Substitutions in a minibinder against Pcc1

The target is transcription factor Pcc1 from an unclassified Candidatus Bathyarchaeota.

Target sequence: MERINVETASKAYATIRISLPSERESTIIYKALKPETESSPTPRSKVNIDKNGKTLTLTFKASDTTALRAAVNSYLRWIMLLDDAYSKIENVRRG

Starting binder, the first reference: SEFDKNDDGIGKLEVTLRLERGPTVYEVTFPQKVKNEADKQKVFDKANMVLDEFIVIFKAYFAQ

A model of the two together, with the target as the first chain:
């Protein structure tokens, strides 16, 4: 008996909202991450990023928890790295 | 850079995790303030821990 598509599929979502110290920083991080969200090669997760003032909102939709974890971990790491880089560049600019 | 007299710290991280299976929805929200530079890594690590714990709950209840 062939197994027909059963309604046991689960959907996993995450929303990450990050308020940064300035709109300058949120804009720089947004511009760095937006292309990554549009060029993701994985069919098992979709990531979107929006910016409102100082706040970045990332939304994740994944077909399973493994895909969700991978996507969330990757973007949290990227945001941390970008924030750290921004802070270092800003210190140099101010002298 | 603007003068900062605010005791709320240097930023905020809010994570909302949501799992849907048919009519059943499980959702948790975990807000965190970033108090200072040293606090950044702790907040991000905790967000990852919350994600891992949420996934454990999901596997226990929804038989992934």
């Amino acid at each position: 008996m062939e197994r027909i598509n059963v309604e046991t599929a689960s959907k996993a979502y995450a929303t990450i909202r990050i308020s940064l110290p300035s709109e300058r920083e949120s804009t720089i991080i947004y511009k760095a991450l937006k292309p990554e969200t549009e060029s993701s090669p994985t069919p098992r997760s979709k990531v979107n990023i929006d910016k409102n003032g100082k706040t970045l909102t990332l939304t994740f939709k994944a077909s399973d928890t493994t895909a969700l974890r991978a996507a969330v971990n990757s973007y949290l790491r990227w945001i941390m790295l970008l924030d750290d880089a921004y802070s270092k560049i800003e210190n140099v600019r101010r002298g | 850079s603007e003068f900062d007299k605010n005791d709320d710290g240097i930023g905020k991280l809010e994570v909302t995790l949501r799992l849907e299976r048919g009519p059943t929805v499980y959702e948790v929200t975990f807000p965190q303030k970033v108090k200072n530079e040293a606090d950044k890594q702790k907040v991000f690590d905790k967000a990852n821990m919350v994600l891992d714990e949420f996934i454990v709950i999901f596997k226990a209840y929804f038989a992934q």

All structures and changes in binding described here are predictions, not measurements.

1. What does Q64S do at the binder's last residue, a loop glutamine with no lasting contact with the target? The variant performs about like the reference in silico, so the substitution is not kept. Ser64 makes no stable contact either, which probably explains why shortening this polar side chain matters so little.

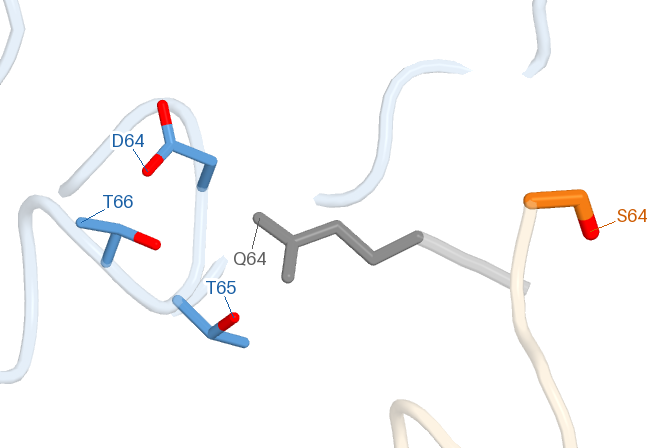
Q64S, with the old side chain in gray, the new one in orange, and target residues Asp64, Thr65 and Thr66 in blue. These views use one predicted model apiece and draw its polar contacts as dashes; the text follows the consensus of the predictions, so the two can differ.

2. How does T16H fare in the binder's first strand, where Thr16 forms a backbone hydrogen bond with target Thr15? The modelled interface holds level, and the reference stands. His16 makes the same bond. Strands pair through their main chains, so a side chain can plausibly change here without disturbing the pairing.

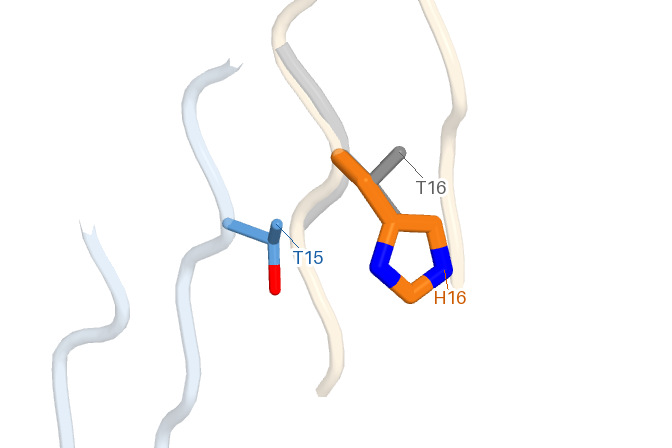
T16H beside target Thr15.

3. What follows from R21A, at a strand arginine that only grazes target Thr8, Ala9 and Ser10? The variant underperforms in silico, and Arg21 stays. The model can no longer place the binder with confidence. The long, charged side chain may contribute more than it appears to, but its faint contacts do not explain the loss.

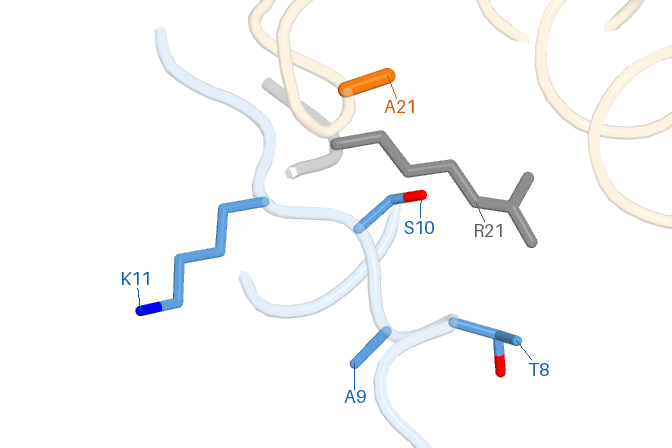
R21A, with the variant laid onto the reference pose near target Thr8, Ala9, Ser10 and Lys11.

4. Does K59Q matter, given that Lys59 in the binder's helix just brushes target Thr65? By the model, binding is about as likely as before, and the reference is unchanged. Gln59 lightly touches target Thr65 and Thr66, suggesting a peripheral position where the positive charge is dispensable.

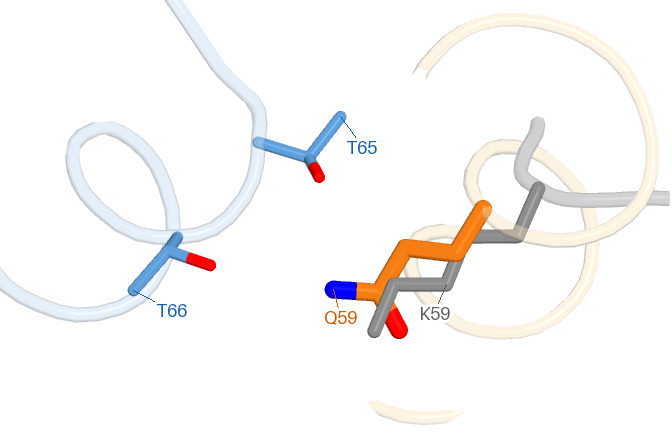
K59Q beside target Thr65 and Thr66.

5. What happens when R21V puts a branched, nonpolar side chain in place of the arginine that skims target Thr8, Ala9 and Ser10? The modelled interface deteriorates, so the substitution is dropped. No reliable pose emerges. Valine and alanine both lack arginine's reach and charge, and either property could be what is missed.

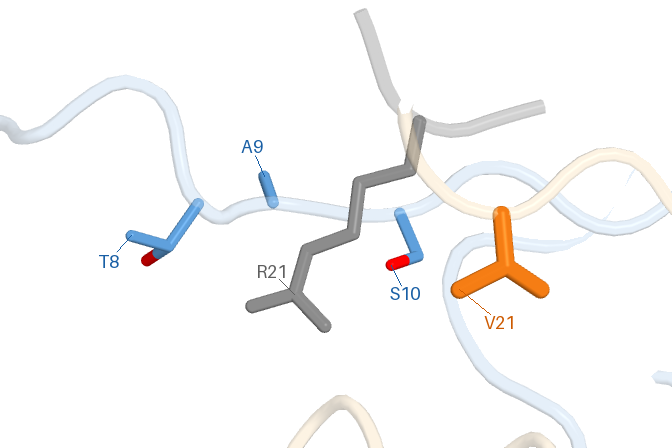
R21V superimposed on the reference pose, with target Thr8, Ala9 and Ser10.

6. What is the effect of E20I, where the binder's Glu20 pairs its backbone with target Lys11 and rests against target Tyr13? The result in silico is roughly a tie, and Glu20 is retained. The binder adopts a different pose, however, in which Ile20 has no consistent partner. The tie therefore does not show that isoleucine can do glutamate's job in the original arrangement.

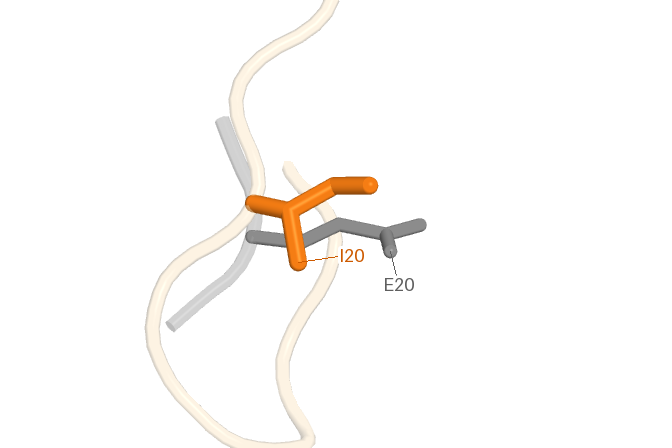
E20I, with the old binder laid onto the new pose and no target residue near enough to draw.

7. How does the design respond to L51Y, at a helix leucine lying against target Arg69 and Val72? It neither outperforms nor underperforms the reference in silico, and Leu51 stays. The pose changes, leaving Tyr51 without a stable target contact. The larger ring may fit poorly where leucine sat, with the model finding a comparable arrangement instead.

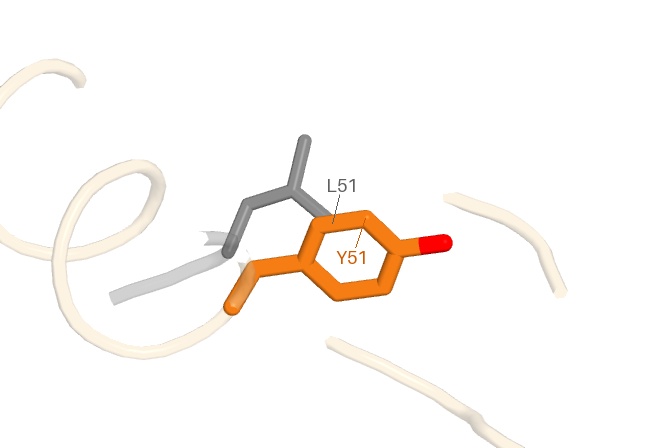
L51Y, with the old binder superimposed on the new pose and no target residue within drawing range.

8. What comes of E37H, which replaces a helix glutamate close to the like charges of target Asp83 and Asp84? The variant is less likely to bind, by the model, and is set aside. Its placement on the target becomes uncertain. Removing a negative charge here might be expected to ease repulsion, so the contacts leave this outcome unexplained.

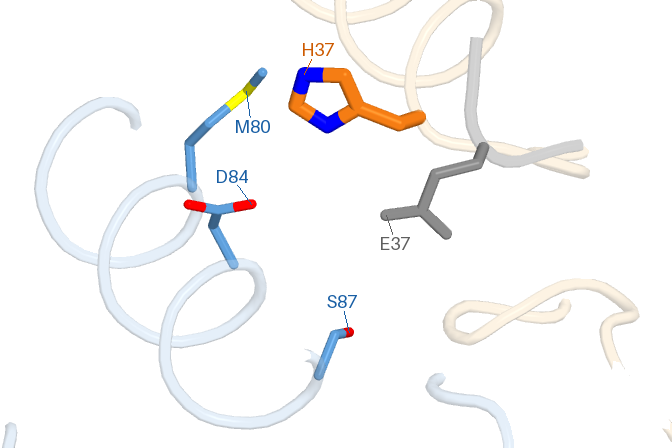
E37H laid onto the reference pose, with target Met80, Asp84 and Ser87.

9. What does G11M do in the loop just before the binder's first strand, where Gly11 hardly reaches target Ser19? The modelled interface improves greatly, and this variant becomes the reference. Met11 nestles against target Ile18, Leu20 and Asp83. Binder Phe3 also gains contact with target Arg17 and Ile18, plus a backbone hydrogen bond to Ser19. The flexible, nonpolar methionine probably covers a hydrophobic patch that glycine leaves open, and may help the binder's N-terminal loop settle.

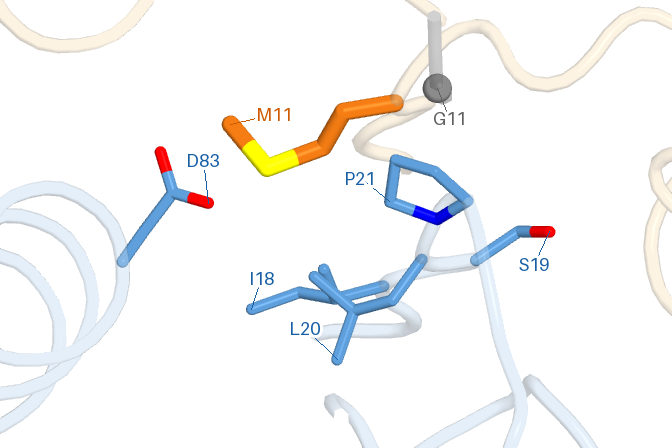
G11M among target Ile18, Ser19, Leu20, Pro21 and Asp83.

10. How does L51R fare, bringing a positive charge to the helix position where leucine meets target Arg69 and Val72? It underperforms by a wide margin in silico, so Leu51 remains. The model finds no convincing pose. Arginine would put charge beside a nonpolar valine and another arginine, a likely mismatch. Since tyrosine also fails to preserve the pose, this site seems to suit a moderately sized nonpolar residue.

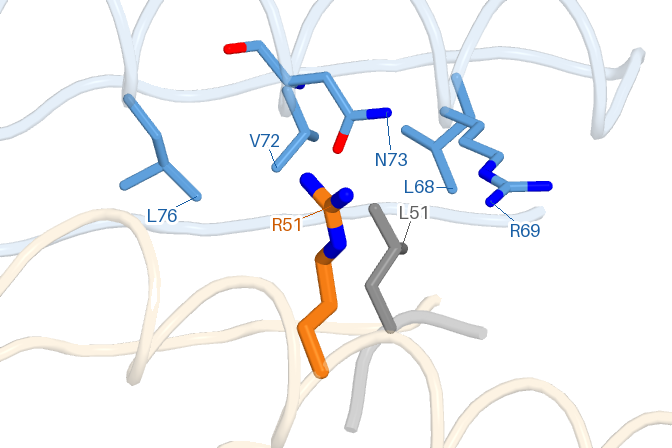
L51R placed on the reference pose, with target Leu68, Arg69, Val72, Asn73 and Leu76.

11. What about R18L, at a strand arginine that both pairs with the backbone of target Tyr13 and leans on that residue? Binding becomes less likely, by the model, and Arg18 is kept. Leu18 preserves both contacts, but binder Phe3 loses its backbone hydrogen bond to target Ser19. That distant loss may contribute, although the local contacts offer no clear cause.

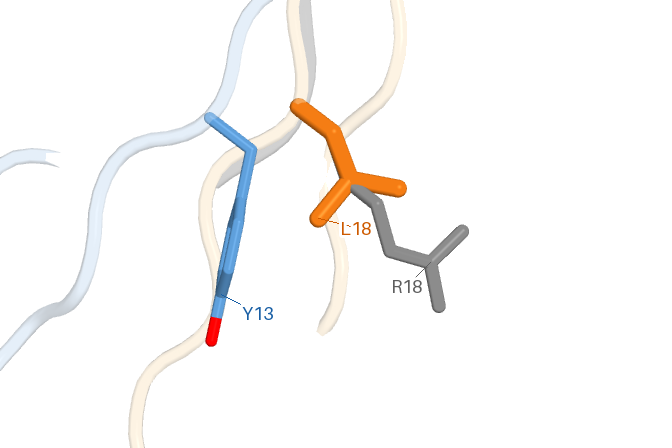
R18L beside target Tyr13.

12. What happens with I55E, where the helix residue Ile55 sits against target Thr65 and Arg69? The variant far outperforms the reference in silico and replaces it, carrying G11M along. Glu55 still lies against Thr65 and now hydrogen-bonds to target Thr65 and Thr66, including the latter's backbone. A carboxylate probably suits these polar groups, which isoleucine cannot bond with. Elsewhere, binder Met11 and Leu13 reach target Met80, and binder Val15 reaches target Ile16. In exchange, binder Glu14 stops packing against target Arg17, and binder Lys40 loses its salt bridges to target Asp83 and Asp84.

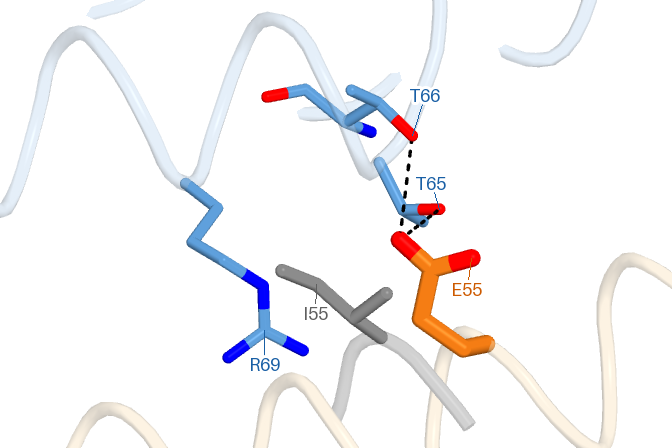
I55E with target Thr65, Thr66 and Arg69.

13. Does F44H make a difference, given that Phe44 in the binder's helix lies across target Leu76, Arg77 and Met80? The modelled interface comes out about even, and the reference keeps Phe44. His44 makes only a glancing contact with target Asn73. The contacts do not explain why giving up that packing costs so little, though the rest of the interface may be enough to hold the binder.

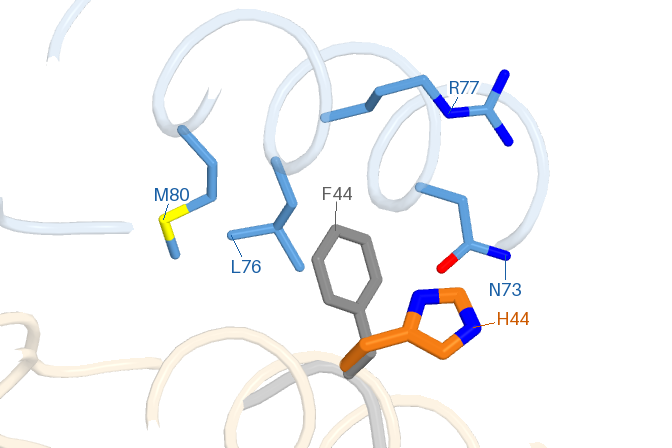
F44H with target Asn73, Leu76, Arg77 and Met80.

14. What results from F3Y, at a loop phenylalanine that touches target Arg17, Ile18, Ser19 and Thr55 and makes a backbone hydrogen bond to Ser19? The predicted likelihood of binding scarcely moves, and Phe3 stays. Tyr3 has no persistent contact, binder Asp4 loses its bonds to target Arg17 and Thr55, and binder Lys5 loses its bond to target Lys54. Binder Met11 gains contact with target Ile79. The N-terminal contacts thus appear less important than they look.

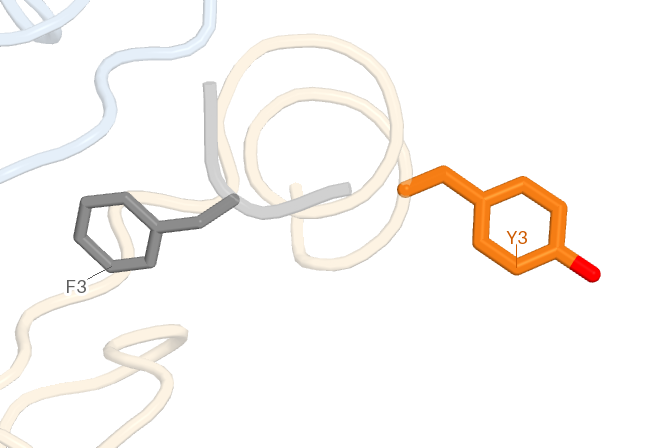
F3Y, with the old binder laid onto the new pose and no target residue close enough to show.

15. How does E14N turn out, where the strand residue Glu14 makes both a backbone hydrogen bond and a salt bridge with target Arg17? It roughly matches the reference in silico and is not carried forward. Asn14 keeps only the backbone bond. Meanwhile, binder Glu55 trades a hydrogen bond to target Thr65 for a salt bridge with target Arg69. The charge pair at position 14 seems either minor or offset by that change.

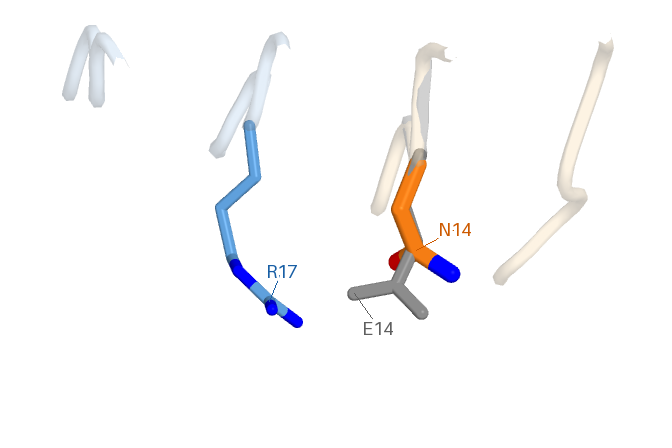
E14N beside target Arg17.

16. What does V15E do at a strand valine that rests on target Ile16? The modelled interface deteriorates sharply, and Val15 is retained. The binder shifts to another pose, where Glu15 has no lasting target contact. Burying a carboxylate against isoleucine would strip it of water without supplying a polar partner, which is a likely reason.

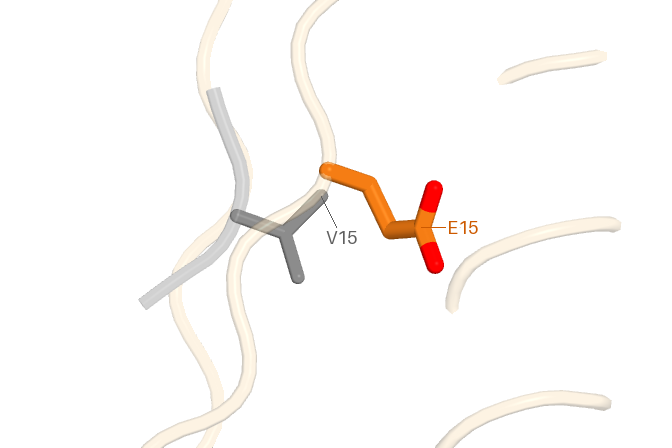
V15E, with the old binder overlaid on the new pose and no target residue near enough to appear.

17. What is the effect of F58E, where Phe58 in the binder's helix lies against target Asp64 and Thr65? The variant is more likely to bind, by the model, and becomes the reference. Glu58 keeps both contacts and adds hydrogen bonds to target Ser10 and Thr65, including the Thr65 backbone. These bonds probably outweigh any repulsion from target Asp64, even though binder Glu55 gives up its own bond to Thr65. Binder Met11, Glu14 and Arg21 gain packing against target Ile79, Arg17 and Ser10 respectively, while binder Met11 and Leu13 part from target Met80.

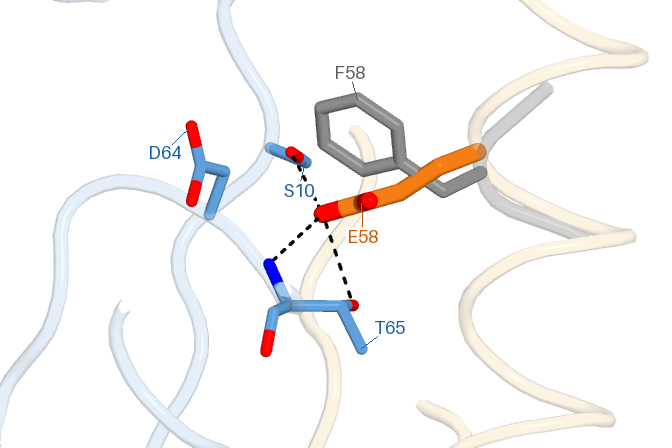
F58E with target Ser10, Asp64 and Thr65.

The best design overall carries G11M, I55E and F58E, and far outperforms the starting binder in silico.

Final sequence: SEFDKNDDGIMKLEVTLRLERGPTVYEVTFPQKVKNEADKQKVFDKANMVLDEFEVIEKAYFAQ

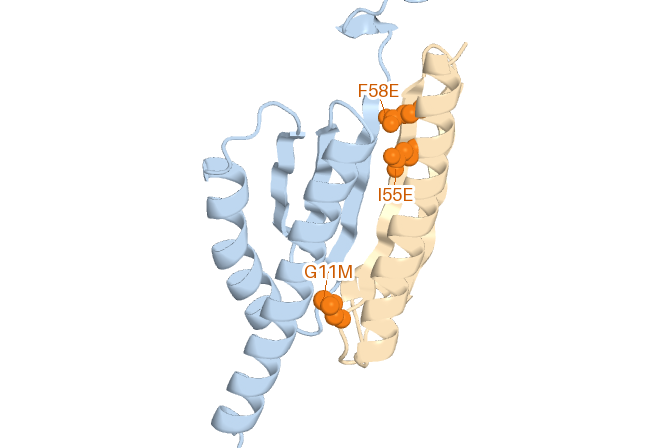
The whole final complex, with the target in pale blue, the binder in pale orange, and the side chains from G11M, I55E and F58E as orange spheres.

What, then, does this target want from a binder? The predictions favor a strand, binder positions 12 to 20, that pairs backbone to backbone with target Lys11 through Ser19. Nonpolar side chains accompany it: Met11 against target Ile18, Leu20 and Ile79, Leu13 against target Ile18, and Val15 against target Ile16. On the binder's helix, they favor leucine at 51, next to target Thr65, Leu68 and Arg69, followed by glutamates at 55 and 58 for the polar patch around target Thr65. In the final model, Glu55 forms a salt bridge with target Arg69, and Glu58 hydrogen-bonds to target Ser10 and Thr65.

The predictions are tolerant of the substitutions tried at binder positions 3, 14, 16, 44, 59 and 64, whereas E20I and L51Y draw level only in different poses. They disfavor replacing Arg18 with leucine, Arg21 with a small nonpolar residue, or Glu37 with histidine, for reasons the contacts leave unclear. Above all, they argue against putting charge into the nonpolar contacts at positions 15 and 51, as V15E and L51R do.